At the center of this site sat an arginine, the only positively charged residue there, on a loop beside a largely greasy strand. It belonged to ThiS, a bacterial sulfur carrier protein that helps make thiamin. The binder was a nanobody, numbered sequentially along its chain.

Target sequence: MMELTVNGKKQQFENVSNIIDLLNALEIQRDQVAVMVNGDVIRRADHPTTQLHDGDAVEIITIVGGGA

Starting binder sequence: QVQLQESGGGLVQAGGSLRLSCAASRSLDNIFMVNWYRQPPGMQRELVATILGSGKTNYADSVKGRFTISRDRARNTVYLQMNSLKPEDTGVYYCNALWRLPNGYSAEEYWGQGTQVTVSS

The two are predicted to dock like this:
Amino acid sequence: MMELTVNGKKQQFENVSNIIDLLNALEIQRDQVAVMVNGDVIRRADHPTTQLHDGDAVEIITIVGGGA
Amino acid sequence: QVQLQESGGGLVQAGGSLRLSCAASRSLDNIFMVNWYRQPPGMQRELVATILGSGKTNYADSVKGRFTISRDRARNTVYLQMNSLKPEDTGVYYCNALWRLPNGYSAEEYWGQGTQVTVSS
Repeated sequence: MMELTVNGKKQQFENVSNIIDLLNALEIQRDQVAVMVNGDVIRRADHPTTQLHDGDAVEIITIVGGGA
Repeated sequence: QVQLQESGGGLVQAGGSLRLSCAASRSLDNIFMVNWYRQPPGMQRELVATILGSGKTNYADSVKGRFTISRDRARNTVYLQMNSLKPEDTGVYYCNALWRLPNGYSAEEYWGQGTQVTVSS
């Protein structure tokens, strides 16, 4: 059982150890977001190797197209 | 509308240097990240370098030690210094910039038109 603050809201997770696990638990498509952990933007290539720990603050930012 | 204008591309001999510029029509104050991508002939676009709003940088393994990304906030411009160029570095280089939206949950993505870099042997 791990507690994370996701977009400012505390949530409890089972079976989450890295960013990919978190995105899967939240049913978020990896290619449509940017992820920050404790104020640091984590590149997509680093998601599988970036471990999360109890109490981490995670921001998941939706990327939208700027042209319209 | 935000515009990104790349410049600085051209033809250069192997071992040479070029500096690419990406001039933004919007202040970099709320910038989330700026990326340089390249598309070699007949290949998919690939990420080359990133600079975050914090100033932290990351590089593809193929360019580490040769390329440096930097920014000039006063001129709203991001640079890619490319040294020790190889024919494999040939391609169209694209500036890609993301600004955070005021809601804090989203970022808008913009692309430049690209600038050609050709490295002859």

That arginine was R43. Near it lay the target's V41 and D40, and beyond them a strand running from E59 to V64 into the glycines G65 to G67. In the starting model, the binder's N58 lay against R43, its L52 and F32 covered V41, and its R100 formed a salt bridge with E59. Its CDR3 also paired backbone to backbone with T62, V64 and G66. Structures and binding effects alike were computed from models, and no experiment has tested them.

**Design 1: N58F**

After N58F, in CDR2, the predicted affinity for the target was about the same, so N58 stayed. The asparagine had packed against the target's R43; the phenylalanine packed against V41 instead. Binder K56 gained a salt bridge with D40, while F32 lost its contact with V41. These exchanges may have offset one another.

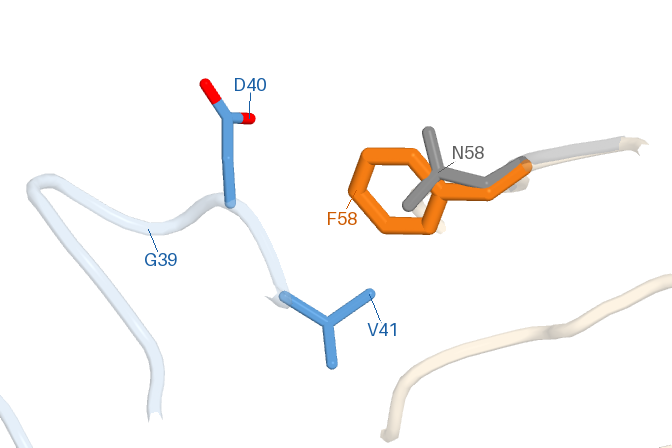
Close-up of N58F near target residues G39, D40 and V41, with the old side chain gray, the new one orange and the target blue. Each close-up shows one of several predicted models, with close polar atoms joined by dashes; the text counts only contacts that most of the models share.

**Design 2: E109R**

E109R, applied to this binder near the end of CDR3, was predicted to yield a binder about equivalent to the best design so far, and it was not carried forward. Both side chains packed on the target's I63, and the backbone hydrogen bonds to V64 and G66 persisted. With no charged partner modeled for either residue, reversing the charge plausibly mattered little.

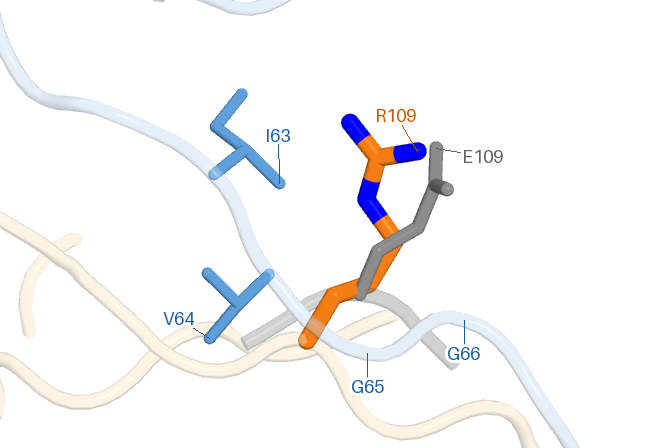
Close-up of E109R beside target residues I63, V64, G65 and G66.

**Design 3: L52V and A107F**

For the variant with L52V in CDR2 and A107F in CDR3, the predicted strength of binding shrank greatly, and both mutations were dropped. L52 had packed on the target's V41, and A107 had paired through its backbone with T62 and V64. The new model was too uncertain to show what replaced those contacts. Phenylalanine's bulk may have disturbed the pairing, but the two effects could not be separated.

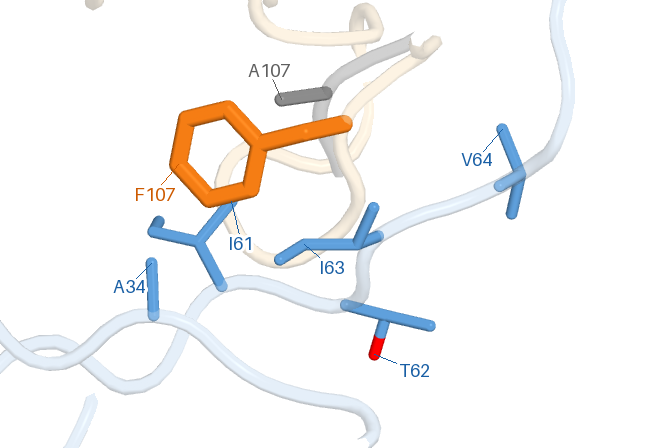
Close-up of A107F, laid onto the earlier design's pose, near target residues A34, I61, T62, I63 and V64.

**Design 4: S54N and N58F**

Judged against the best design so far, S54N and N58F, both in CDR2, together conferred improved predicted binding, and the pair became the new best. F58 packed on the target's R43, as N58 had, while neither S54 nor N54 held a steady contact. N58F alone had been about level, so the gain needed S54N, alone or in combination. The contacts did not show why.

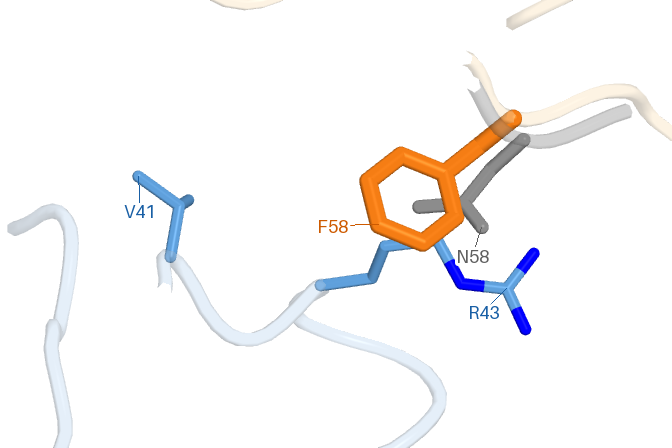
Close-up of N58F beside target residues V41 and R43.

**Design 5: F58Q**

For the F58Q variant, predicted affinity relative to the best design so far stayed about level, and F58 was kept. The phenylalanine had packed on the target's R43. The glutamine's side chain instead packed on V41 and hydrogen-bonded to its backbone. A polar contact had probably made up for the lost aromatic one.

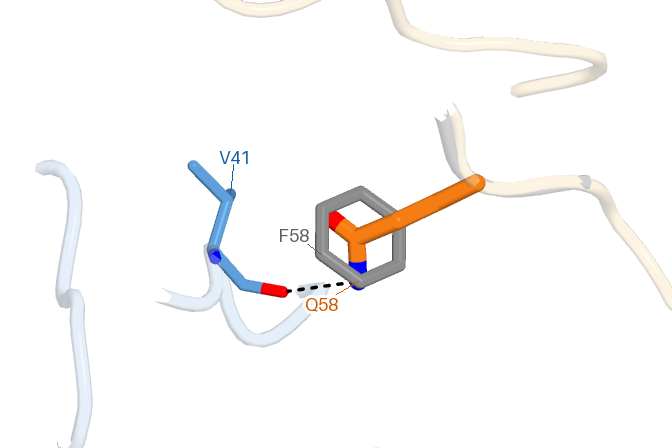
Close-up of F58Q, with the old binder laid onto the new pose, near target residue V41.

**Design 6: L101M and Y110N**

After L101M and Y110N, both in CDR3, the predicted affinity for the target was lower, and neither was kept. Residue 101 made only marginal contact with the target's V64 before and after. Y110 had packed on G66, whereas N110 had no steady contact. Losing the large aromatic ring may have contributed, though the pair left this unproven.

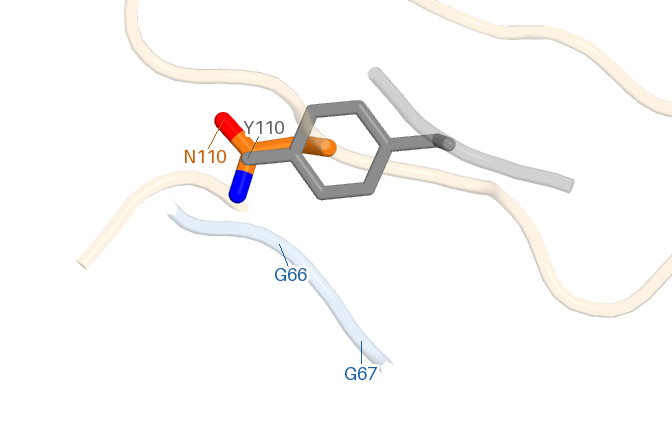
Close-up of Y110N near target residues G66 and G67.

**Design 7: F58I and A107T**

F58I and A107T, applied together to this binder, were predicted to yield a much looser binder, and both were rejected. F58 had packed on the target's R43, and A107 had paired through its backbone with T62 and V64. The variant's pose was too uncertain to reveal new contacts. Threonine's added bulk may have hindered the pairing, but F58I could also have been responsible.

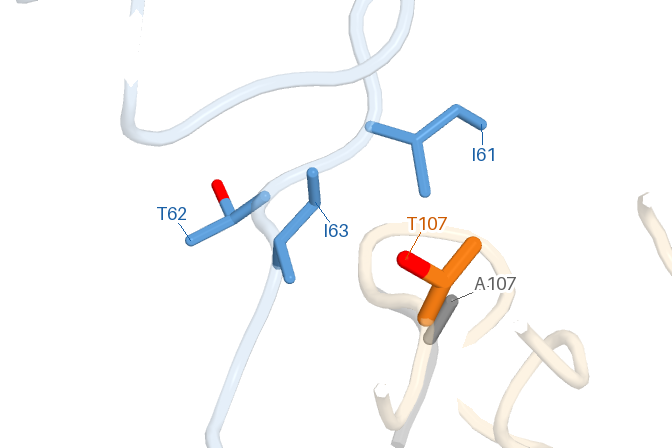
Close-up of A107T near target residues I61, T62 and I63.

**Design 8: F32L and E109R**

For the variant with F32L in CDR1 and E109R in CDR3, the predicted strength of binding grew, and both were carried forward. L32 kept F32's contacts with the target's V41 and I61 but lost those with A34 and M36. R109 touched the strand's end only lightly, without E109's backbone hydrogen bonds. Elsewhere, N54 gained a hydrogen bond to D40 and S106 packed on V64, which may have compensated. E109R had been about level on the starting binder, but F32L was never tried alone.

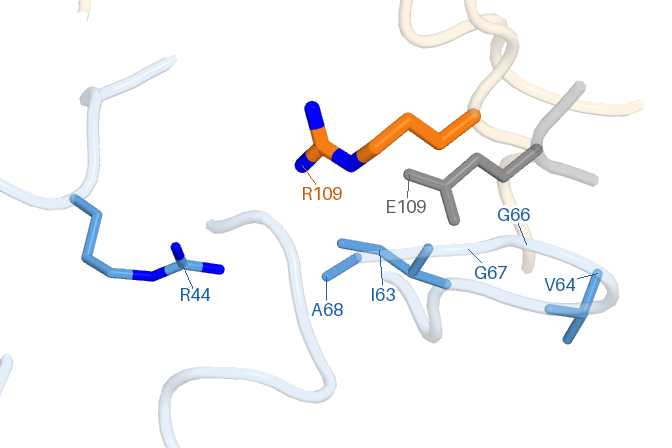
Close-up of E109R near target residues R44, I63, V64, G66, G67 and A68.

**Design 9: F58W and L98F**

Judged against the best design so far, F58W in CDR2 and L98F in CDR3 together conferred much diminished predicted binding, and neither was retained. W58 still packed on the target's R43, and F98 still packed on I63. T50 gained a contact with R43, while E108 lost one with V64. These modest shifts did not explain so large a drop; the larger rings may have fitted poorly.

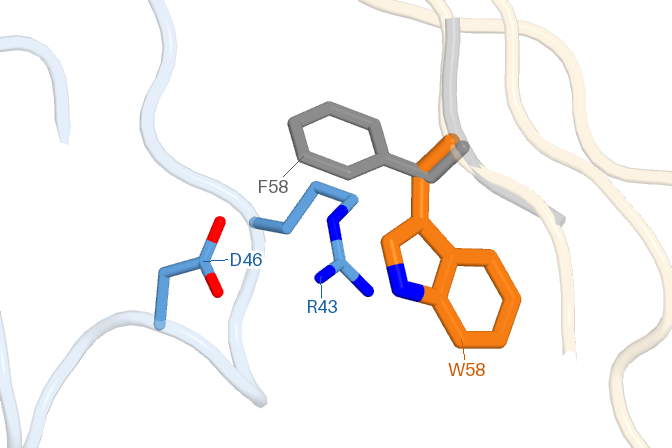
Close-up of F58W beside target residues R43 and D46.

**Design 10: S106K and A107V**

For the variant with S106K and A107V, neighbors in CDR3, predicted affinity relative to the best design so far fell far, and both were discarded. S106 had packed on the target's V64, while A107 had paired through its backbone with T62 and V64. No reliable new pose emerged. Extra bulk at either position could have interfered, and the two were not tested apart.

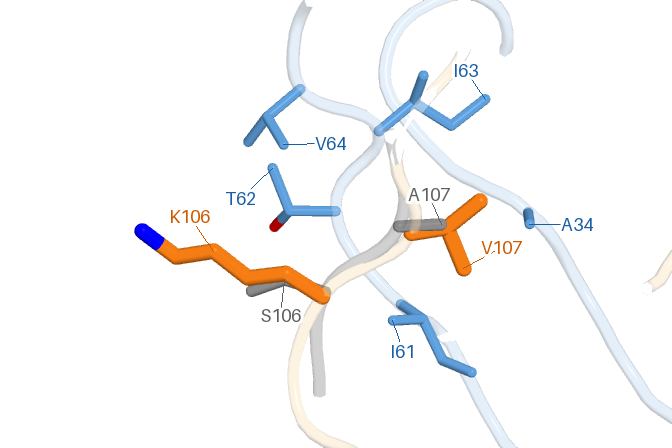
Close-up of A107V and S106K near target residues A34, I61, T62, I63 and V64.

**Design 11: G53S**

After G53S, in CDR2, the predicted affinity for the target was higher, and S53 joined the best design so far. G53 had no steady contact with the target, and S53 only grazed V41. So slight a contact explained little of the gain.

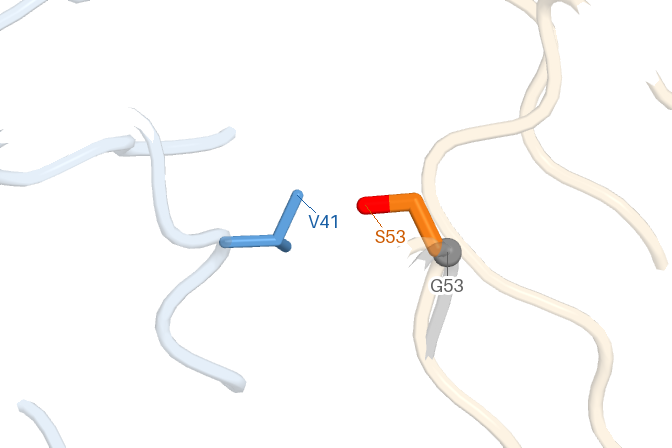
Close-up of G53S near target residue V41.

**Design 12: L32I**

L32I, applied to this binder in CDR1, was predicted to yield a looser binder, so L32 remained. The leucine had packed on the target's V41 and I61; the isoleucine held both and added A34. The contacts therefore did not account for the loss. The two side chains are equally greasy and similar in size, so their different shapes may have mattered.

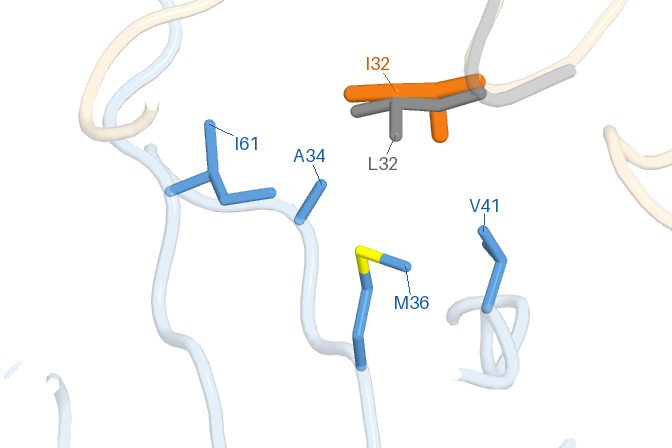
Close-up of L32I near target residues A34, M36, V41 and I61.

**Design 13: L52G**

For the L52G variant, in CDR2, the predicted strength of binding shrank greatly, and L52 was kept. L52 had packed on the target's V41, which G52 scarcely reached. M33 gained V41, and N54's side chain hydrogen-bonded to the backbone of G39, but L32 lost V41 and R100 lost I61. Removing a greasy side chain had probably left V41 poorly covered.

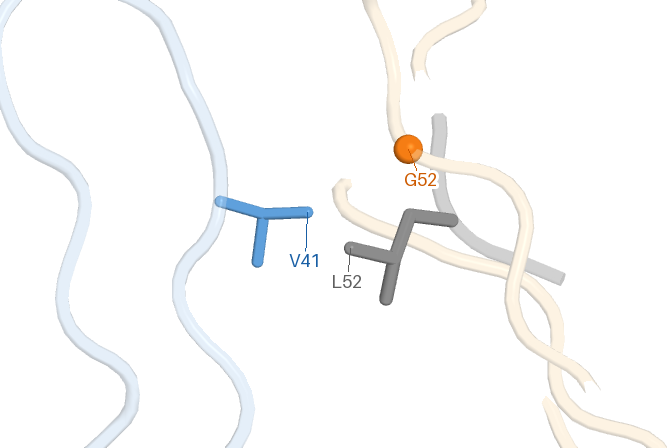
Close-up of L52G beside target residue V41.

**Design 14: N103D and Y105R**

Judged against the best design so far, N103D and Y105R, both in CDR3, together conferred almost no change in predicted binding, and neither was adopted. Residue 103 had no steady target contact in either form. Residue 105 kept its backbone hydrogen bond with the target's T62, a contact that does not depend directly on the side chain.

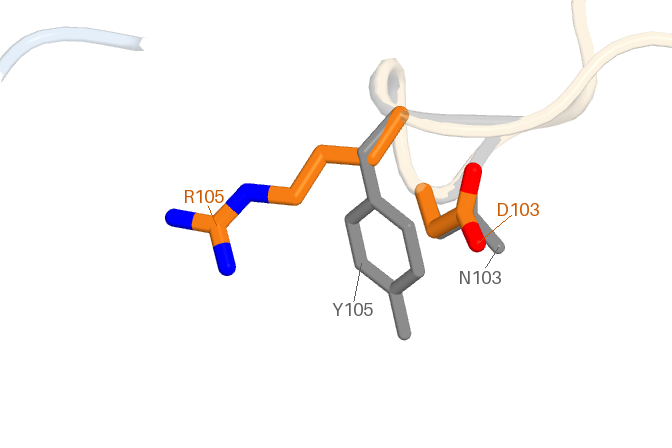
Close-up of Y105R and N103D, with no target residue close enough to be drawn.

**Design 15: R100L and A107L**

For the variant with R100L and A107L, both in CDR3, predicted affinity relative to the best design so far fell far, and both were rejected. R100 had formed a salt bridge with the target's E59 and packed on I61, and A107 had paired through its backbone with T62 and V64. The new pose was unreliable. Leucine cannot replace arginine's charge, a likely cost, but A107L clouded the comparison.

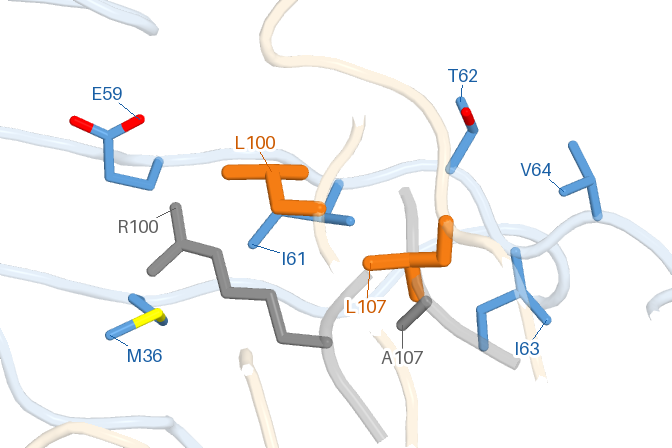
Close-up of A107L and R100L near target residues M36, E59, I61, T62, I63 and V64.

**Design 16: F58D and R109E**

After F58D in CDR2 and R109E in CDR3, the predicted affinity for the target was much lower, and neither was kept. D58 still packed on the target's R43 and added a salt bridge to it. E109 regained its packing on I63 and its backbone hydrogen bonds with V64 and G66. Y105 gained N7, while N54 lost its hydrogen bond to D40. That one loss hardly explained the scale of the drop.

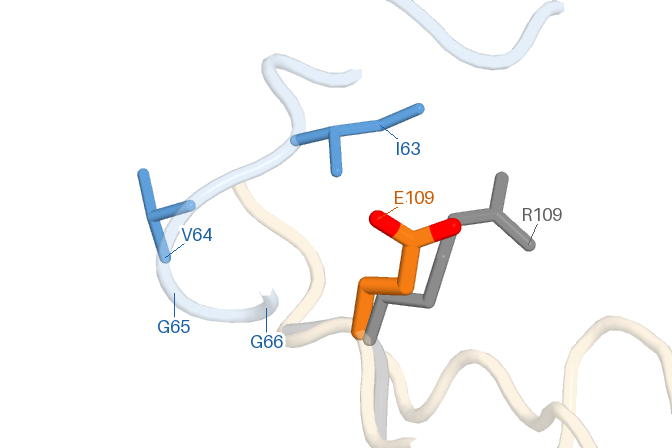
Close-up of R109E near target residues I63, V64, G65 and G66.

**Design 17: L98G and E108F**

L98G and E108F, applied together in CDR3, were predicted to yield a much looser binder, and both were dropped. L98 had packed on the target's I63, and E108 on V64. The variant gave no dependable pose. Glycine could not supply leucine's greasy surface, a plausible part of the loss, although E108F remained a possible cause too.

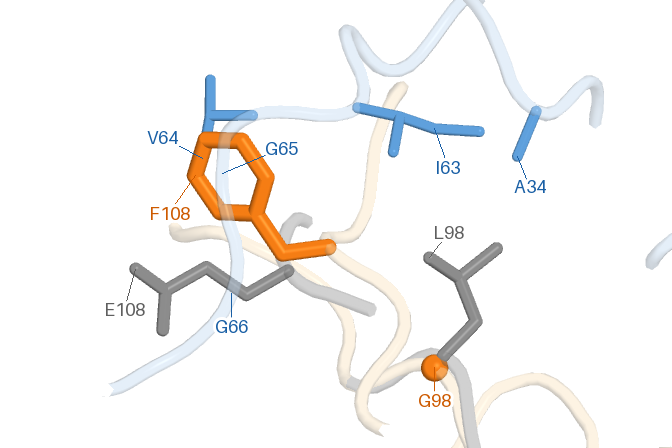
Close-up of E108F and L98G, laid onto the earlier design's pose, near target residues A34, I63, V64, G65 and G66.

**Design 18: M33L and Y105R**

For the variant with M33L in CDR1 and Y105R in CDR3, the predicted strength of binding more or less persisted, and neither replaced the original. M33 had brushed the target's V41 and R43; L33 brushed only V41. R105 kept the backbone hydrogen bond with T62, while its side chain packed on N7 and hydrogen-bonded to that residue's backbone. The added polar contact brought no clear predicted benefit.

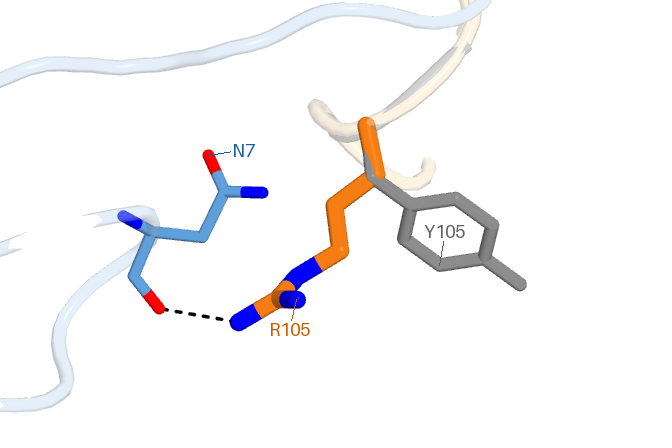
Close-up of Y105R beside target residue N7.

**Design 19: F58Y and Y110D**

Judged against the best design so far, F58Y in CDR2 and Y110D in CDR3 together conferred little or no change in predicted binding, and neither was carried forward. Y58 still packed on the target's R43, as an aromatic ring of similar size could. Y110 had packed on G67, but D110 had no steady contact, and E108 lost V64.

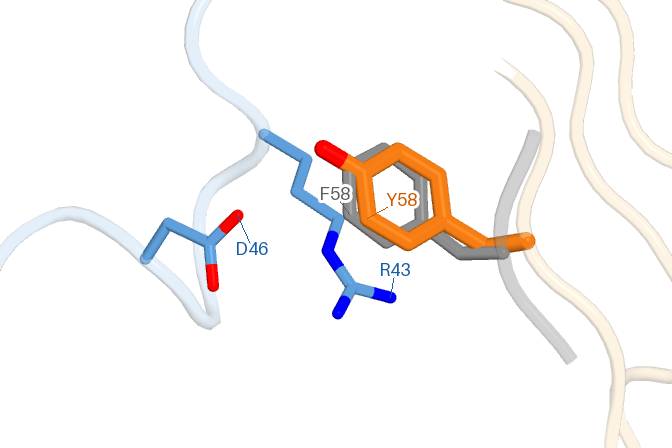
Close-up of F58Y near target residues R43 and D46.

**The best design overall**

The best design overall was the one reached with G53S. It carried F32L, G53S, S54N, N58F and E109R, and its predicted binding was far better than the starting binder's. Its modeled interface was only moderately certain.

Final binder sequence: QVQLQESGGGLVQAGGSLRLSCAASRSLDNILMVNWYRQPPGMQRELVATILSNGKTFYADSVKGRFTISRDRARNTVYLQMNSLKPEDTGVYYCNALWRLPNGYSAERYWGQGTQVTVSS

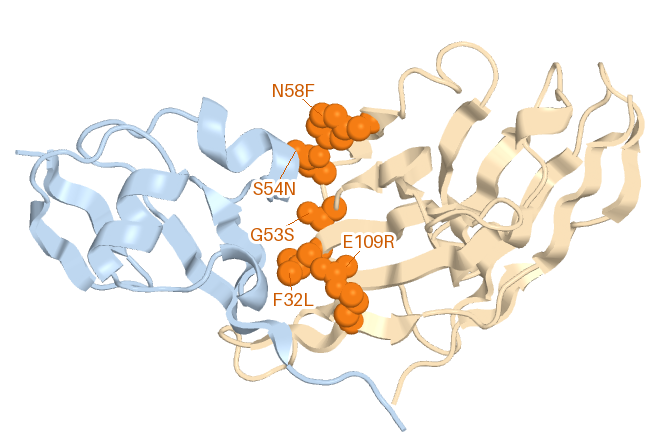
The whole final complex, with the target pale blue, the binder pale orange and the side chains that differ from the start shown as orange spheres.

**What this target wanted from a binder**

The predictions favored a greasy CDR2 and CDR1 patch over the target's V41. L52 was the clearest requirement, since glycine there alone was predicted to cost much. At 32, leucine was favored over isoleucine. Facing R43, position 58 accepted phenylalanine or glutamine, and tyrosine looked tolerable in a pair. Tryptophan, isoleucine and aspartate appeared only in pairs that fared much worse, so caution was warranted, not a verdict. Serine at 53 was favored, and asparagine at 54 was worth keeping for its modeled hydrogen bond to D40.

In CDR3, the predictions favored keeping A107 small: phenylalanine, threonine, valine and leucine all coincided with large losses, though always beside another mutation. A positive charge at 100, facing E59, and a greasy leucine at 98, against I63, were sensible to preserve, with the same doubt. Position 105 tolerated arginine in two pairs, consistent with its backbone doing the main work. Position 109 accepted either charge on the starting binder, but returning to glutamate later was tested only beside F58D. Y110 remained unsettled, since one pair that removed its contact fared worse and another stayed about level.